Designing a minibinder for an Asp23/Gls24 family protein

The starting design is a 74-residue minibinder that lays its third strand alongside a strand of its target, an Asp23/Gls24 family envelope stress response protein from Fervidobacterium. All structures and binding outcomes here come from computation, not measurement.

Target: MKFQGTCGEIEVTEKALKKIVYYALTELSDRLNVAAKNWLQKVLNVFSSEESNVVINEDEASITVDLYVAIGYGINIPETFAMLKEKIIESFKKHLALENVEVNMHVTEVK

Starting binder: GELFRLKVYKEGDRTVIEVFPLELGDDASIRFRFPLPNYSKRELRRLVRLVRRAARRALRKRGLNFQKAFSKIQ

Predicted structure:
Amino acid sequence: MKFQGTCGEIEVTEKALKKIVYYALTELSDRLNVAAKNWLQKVLNVFSSEESNVVINEDEASITVDLYVAIGYGINIPETFAMLKEKIIESFKKHLALENVEVNMHVTEVK
Amino acid sequence: GELFRLKVYKEGDRTVIEVFPLELGDDASIRFRFPLPNYSKRELRRLVRLVRRAARRALRKRGLNFQKAFSKIQ
């Protein structure tokens, strides 16, 4: 993600963008019920080992975040996904002052 | 302790000062690309000092908006 500064160009690397997503999810965990918290921990374990479950596409003034997750039984999927999306959007606004953020959830497996 | 580490290097026609926030791990960084590849030692020390100030200001707020922090130090 590139910004023009007074003395030159400032770039937030893709690795830093992915870490914003990672830490947004870790912060959300404290607000989830036990089932959703356990599910989110599994998502975070995959993220920390491979990072392939998060794809970031950058445009000049926008970011699209695609999350690829397995789901299990016992969580409210629409509610949990909405909370994840909201938290990620909030975190990009907080850390980068970036308003144009789209978050898409993709289910790869139902266990 | 220190909240980040720095690397200074050339990339094409530019001097790069790369900030690695420790809280984000080893590979996550913010790159400051300055327009000349061949700053003097004095000029480079000044640029490094400015980048350190911007990084400290941004990371104390647990943010990565270095553009805002850098502009306030000028």

Binder S29, R31 and R33 pair their backbones with target T13, E11 and E9, and the arginines form salt bridges to those glutamates. On one side, binder L24, D27 and A28 rest against the target helix carrying K15, A16, K19 and Y23. Elsewhere, binder L64 and N65 hydrogen-bond to target H95, and binder F70 meets target C7. Each candidate makes swaps in the binder and is compared with the incumbent, the best design so far.

1. What does L64G do? It is predicted to diminish binding. The loop leucine lay against target I20. Glycine keeps a backbone hydrogen bond to target H95 but loses the I20 contact, and binder N65 loses its own bond to H95. In this setting, the leucine may help position the loop.

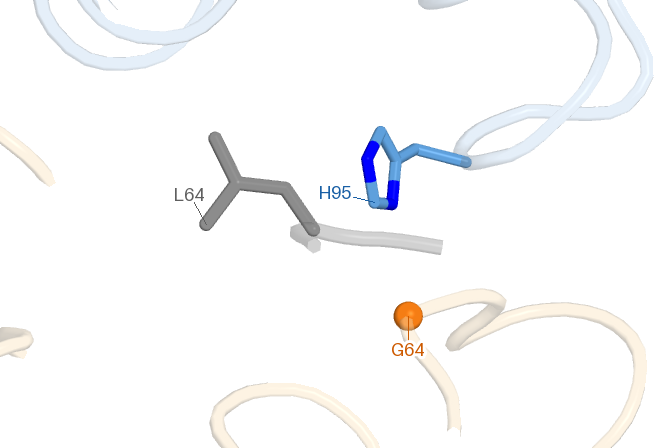
Binder swap L64G beside target H95, with the old side chain gray, the new residue orange and target residues blue. Each close-up shows one of several predicted models, with close polar atoms joined by dashes; a bond that most other predictions lack is treated as absent in the text.

2. How do I30A, R31A, F32Y and R33K fare together? The candidate is predicted to bind far more weakly, and no reliable pose emerges. All four lie in the pairing strand. Alanine cannot keep R31's salt bridge to target E11, a plausible cost, though no swap is isolated.

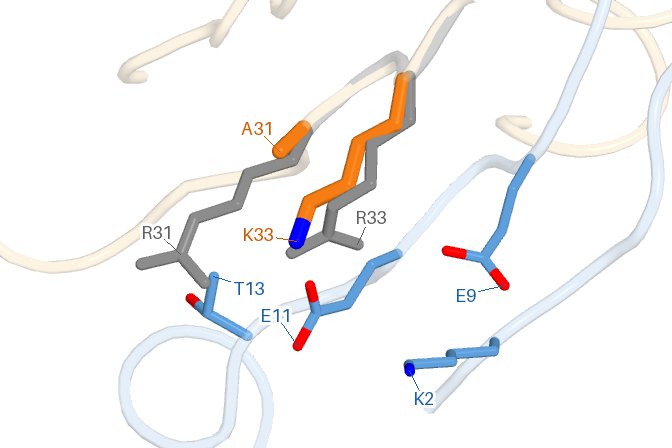
Binder swaps R33K and R31A with target K2, E9, E11 and T13.

3. What about L24E, A28V, R62Y and F70W? They are predicted to diminish binding sharply, leaving the placement uncertain. Glutamate puts charge where leucine met target K19 and Y23, and valine adds bulk against target K15 and A16. Either might contribute, as might the changes near target H95 and C7.

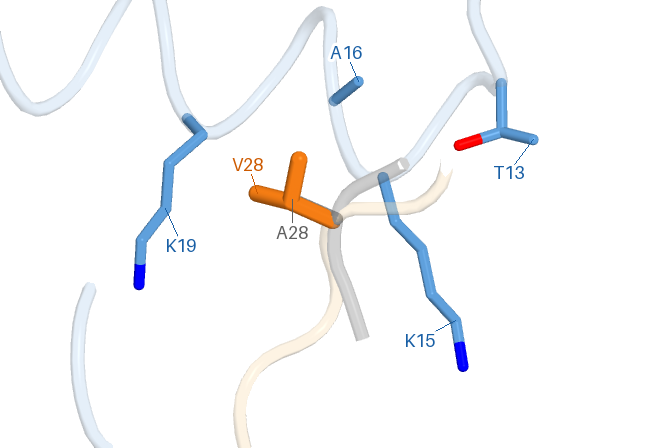
Binder swap A28V with target T13, K15, A16 and K19.

4. Does I30L make a difference? It is predicted to bind more weakly, without a dependable pose. The isoleucine only grazed target I10, E11 and V12, so contacts explain little. Its beta-branched side chain may suit the strand better.

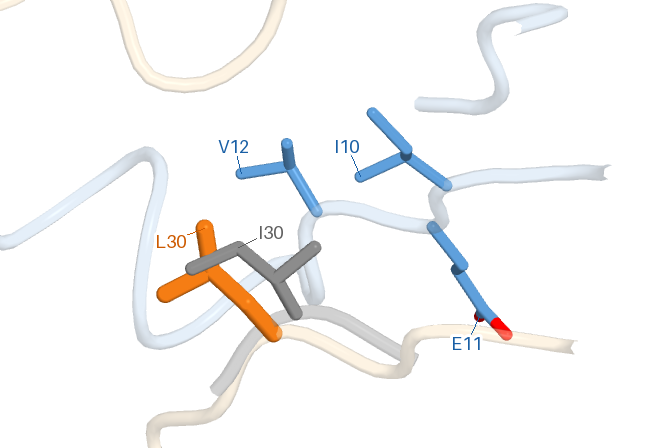
Binder swap I30L with target I10, E11 and V12.

5. What comes of E23F, S29L and L64T? Binding is predicted to be much weaker, with no convincing arrangement. These loop positions hydrogen-bonded to target Y23, T13 and H95, respectively. Leucine may fit poorly where the small serine meets T13, but the effects cannot be separated.

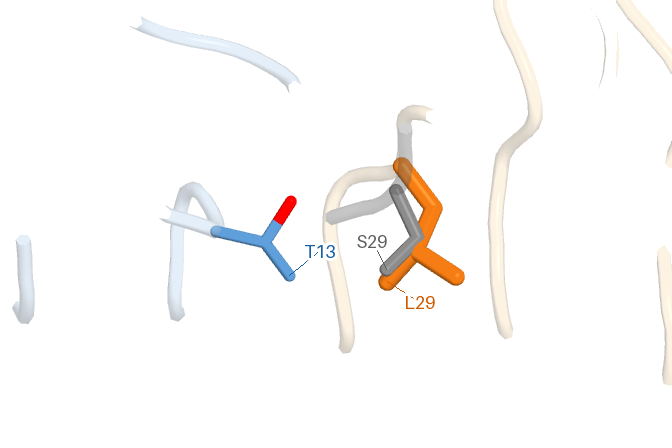
Binder swap S29L with target T13.

6. And L24F with S71A? The pair is predicted to boost binding and becomes the incumbent. Phenylalanine keeps leucine's contacts with target K19 and Y23 and also reaches A16. Position 71, in the binder's second helix, has no steady contact before or after, so the ring's wider coverage is the likelier, though unproven, cause.

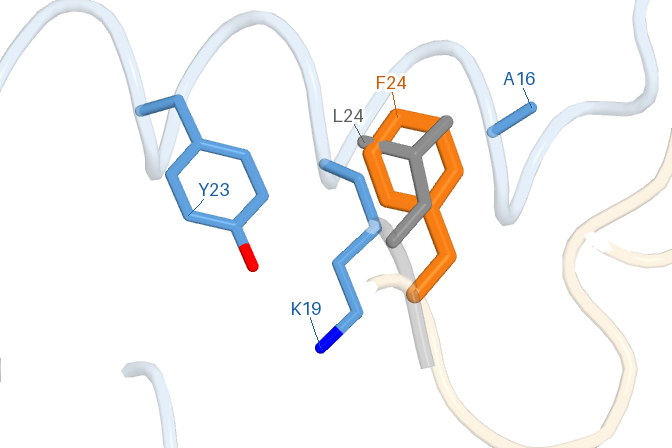
Binder swap L24F with target A16, K19 and Y23.

7. What happens with F24E, A28E and R31F? A steep drop in binding is predicted, and the pose is unresolved. Glutamates replace nonpolar residues against the target helix, while phenylalanine cannot form the salt bridge to target E11. Nearby target lysines are apparently not enough to rescue the added acids in this combination.

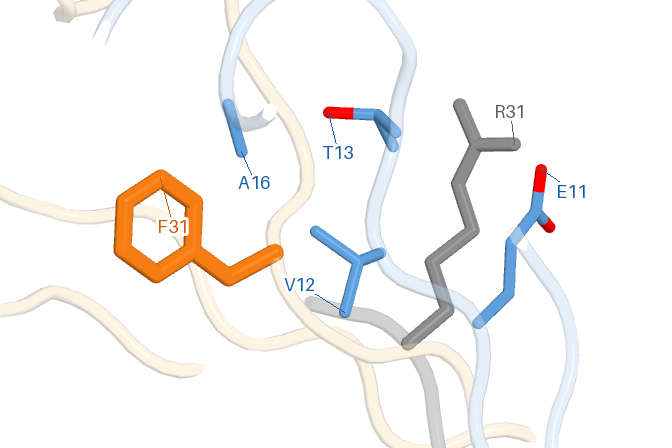
Binder swap R31F with target E11, V12, T13 and A16.

8. How does the binder take E23K, R31W and L64T? It is predicted to bind far more weakly, with no trustworthy pose. Tryptophan removes the positive charge facing target E11. Lysine reverses a charge near target Y23, and threonine shortens the side chain that reached target I20, so blame remains shared.

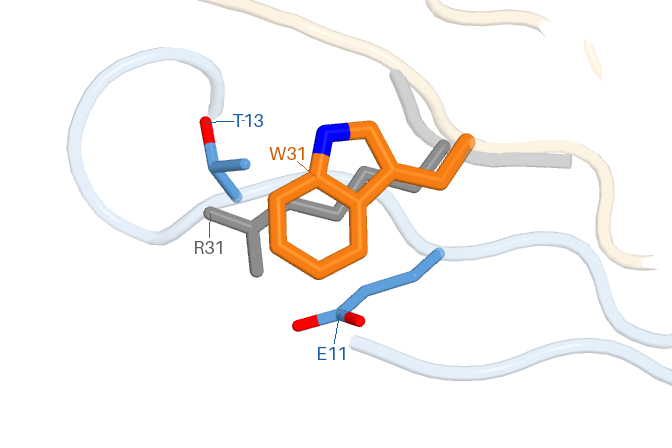
Binder swap R31W with target E11 and T13.

9. What follows from D27P, A28Q, F32Y and L64F? The set is predicted to diminish binding greatly, and the model finds no secure placement. Proline and glutamine could distort or crowd the loop against target K15 and A16. The other swaps enlarge residues that met target I10 and I20.

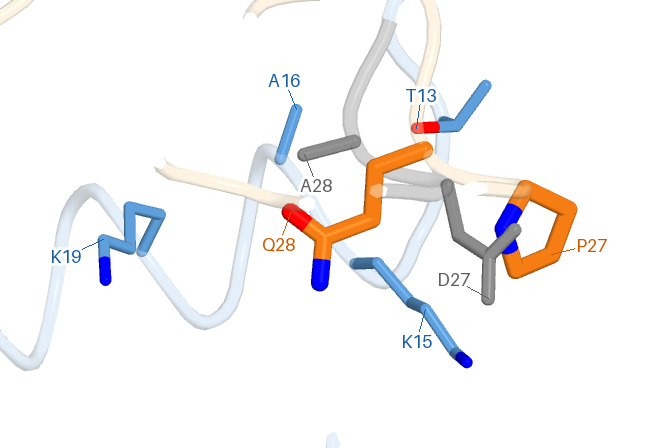
Binder swaps A28Q and D27P with target T13, K15, A16 and K19.

10. Where do L36K, L64G and Q67R lead? This candidate is predicted to bind more tightly and takes over as incumbent. In the second helix, glutamine touched target Q4 and I10, whereas arginine lies against target F3. Binder D27 gains a salt bridge to target K15, and K36 has no steady contact. G64 gives up target I20. Since L64G alone was unfavorable earlier, the other swaps or the altered background probably compensate.

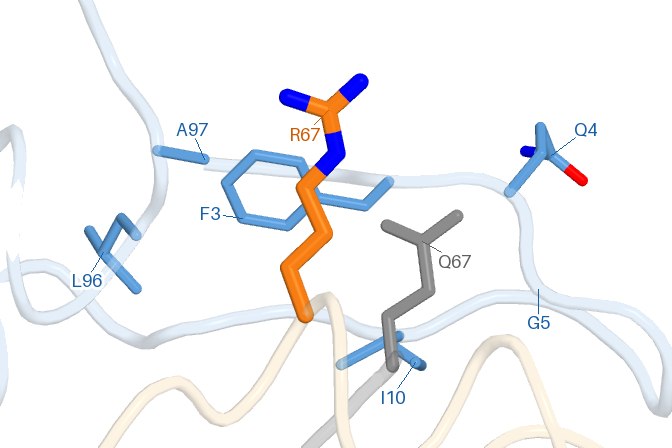
Binder swap Q67R with target F3, Q4, I10, L96 and A97.

11. What is the effect of F66W alone? Predicted binding is essentially unchanged, and the incumbent stays. This helix position trades a backbone hydrogen bond with target H95 for close contact with the same residue, perhaps an even exchange.

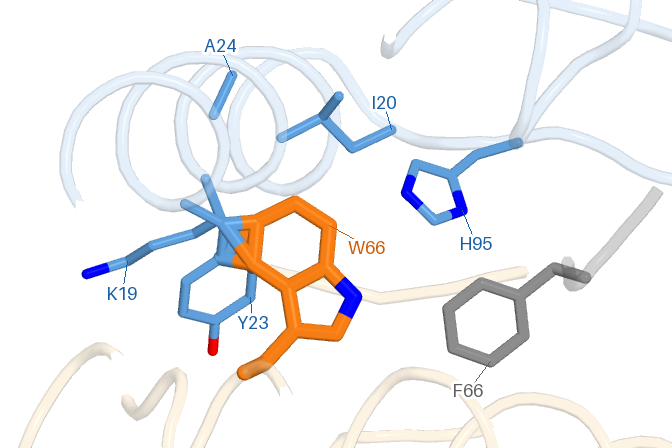
Binder swap F66W with target K19, I20, Y23 and H95.

12. How about R33K, N65Y and Q74K? Together they are predicted to diminish binding. Lysine 33 keeps the salt bridges to target E9 and E11, and positions 65 and 74 still only brush the target. Binder F66 loses its backbone bond to target H95, which may outweigh new bonds elsewhere, including one from binder R14 to target E9.

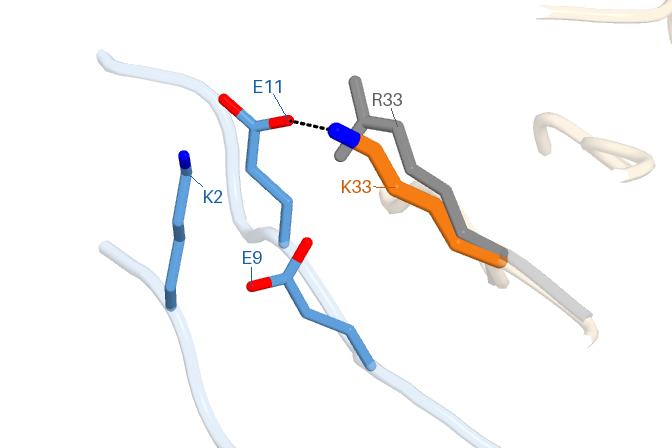
Binder swap R33K with target K2, E9 and E11.

13. What do F24G, R31N and R62N bring? The candidate is predicted to bind much more weakly, and its position is uncertain. Glycine strips the ring from the target helix, and asparagine 31 has no charge for target E11. Both losses seem more serious than changing R62, which made only glancing contact.

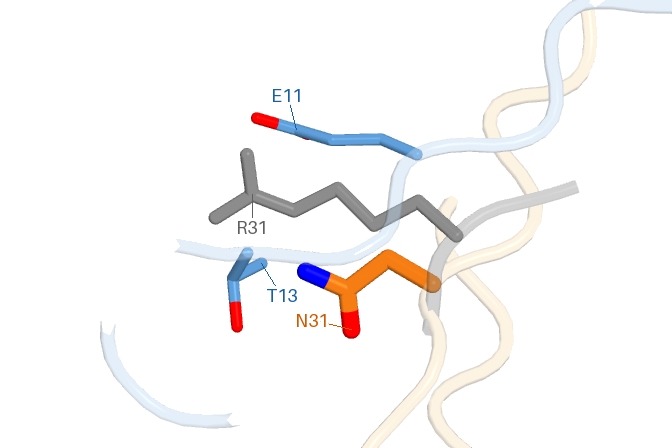
Binder swap R31N with target E11 and T13.

14. What does F32Y do by itself? It is predicted to boost binding and is carried forward. The strand's ring still meets target I10, but now also contacts target C7 and G8 and hydrogen-bonds to their backbone. Tyrosine's hydroxyl seems suited to this loop, suggesting that companion swaps drove the losses in candidates 2 and 9.

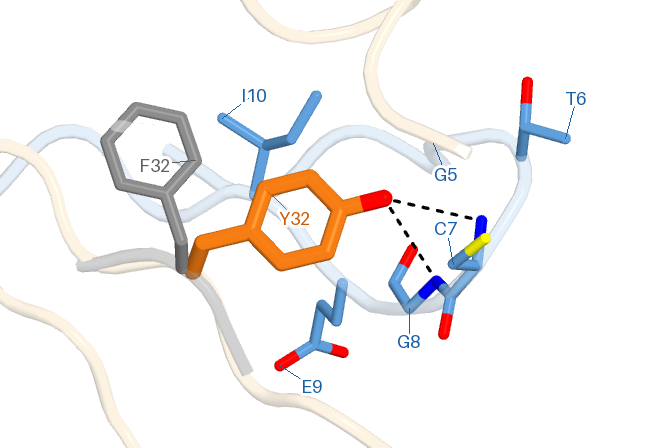
Binder swap F32Y with target C7, G8 and I10.

15. And A71L? Weaker binding is predicted. In the incumbent, this helix alanine makes a backbone hydrogen bond to target T6. Leucine reaches target I10 but loses that bond, possibly because its bulk displaces the target loop.

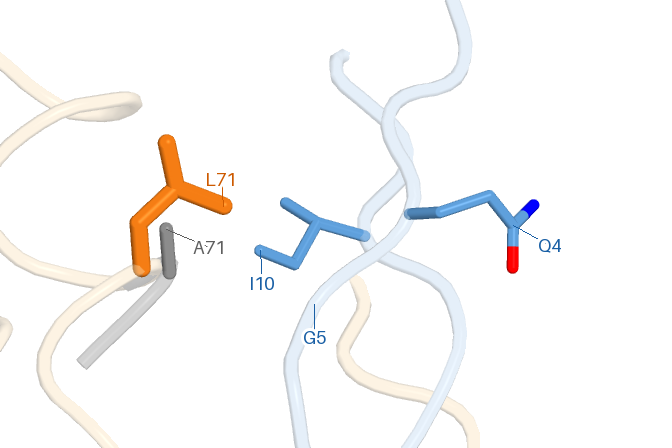
Binder swap A71L with target Q4, G5 and I10.

16. How do A28L, Y32T and I73T play out? They are predicted to diminish binding severely, with no credible pose. Threonine 32 is probably too short to replace tyrosine at target C7, G8 and I10, and leucine may crowd target K15 and A16. Binder I73 had only skimmed the target.

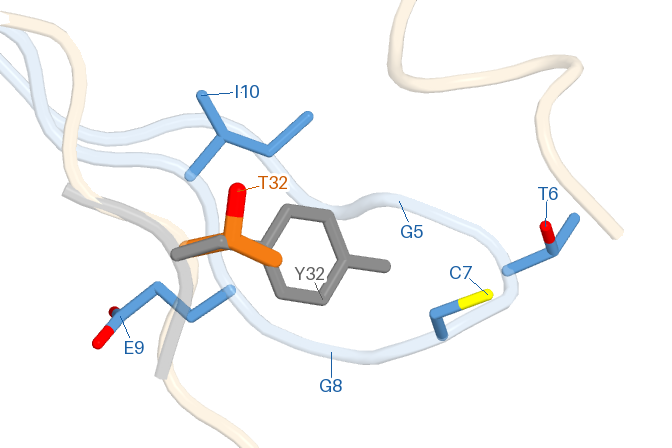
Binder swap Y32T with target C7, G8 and I10.

17. What results from R14E, L22K, F66W and F70W? The candidate is predicted to bind more tightly and replaces the incumbent. F70 touched target I10, while W70 spans target C7, G8 and I10 and hydrogen-bonds to the G8 backbone, as binder Y32 loses its bonds there. W66 keeps the backbone bond to target H95 and adds contact with L96. K22 has no steady contact, and E14 sits near the like charge of target E9. The tryptophans plausibly drive the gain, though F66W alone changed little.

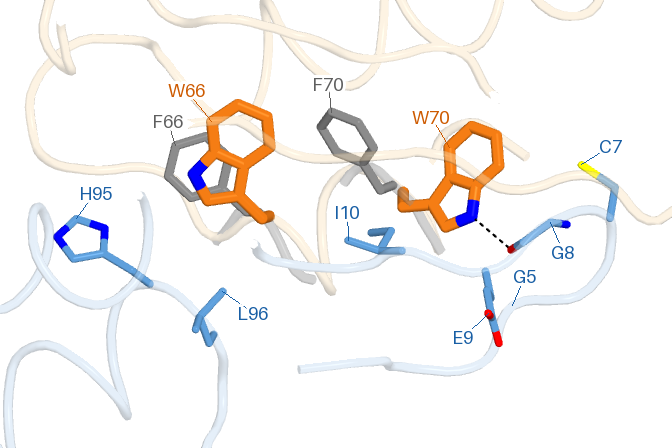
Binder swaps F70W and F66W with target C7, G8, I10, H95 and L96.

Candidate 17 is the overall best, predicted to bind far more tightly than the start, with a confidently modelled interface. It carries R14E, L22K, L24F, F32Y, L36K, L64G, F66W, Q67R, F70W and S71A.

Final binder: GELFRLKVYKEGDETVIEVFPKEFGDDASIRYRFPKPNYSKRELRRLVRLVRRAARRALRKRGGNWRKAWAKIQ

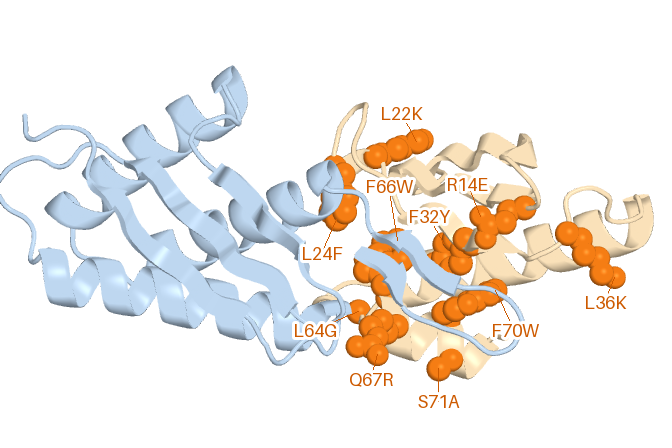
The final complex, with the target pale blue, the binder pale orange and side chains that differ from the start as orange spheres.

The predictions favor an intact binder strand along target E9 to T13, with isoleucine at 30, tyrosine at 32 and arginines at 31 and 33 facing the target's glutamates. Against the target helix, they favor phenylalanine at binder 24 and alanine at 28. In the binder's second helix, they favor tryptophan at 70 over target C7 to I10, with W66 and R67 near target H95 and L96, though these were adopted only in groups.

The models disfavor leucine at binder 30 or 71, each tested alone. Every candidate that replaced R31, enlarged A28 or put glutamate or glycine at 24 is predicted to bind far more weakly, so these changes look best avoided, although each came with other swaps.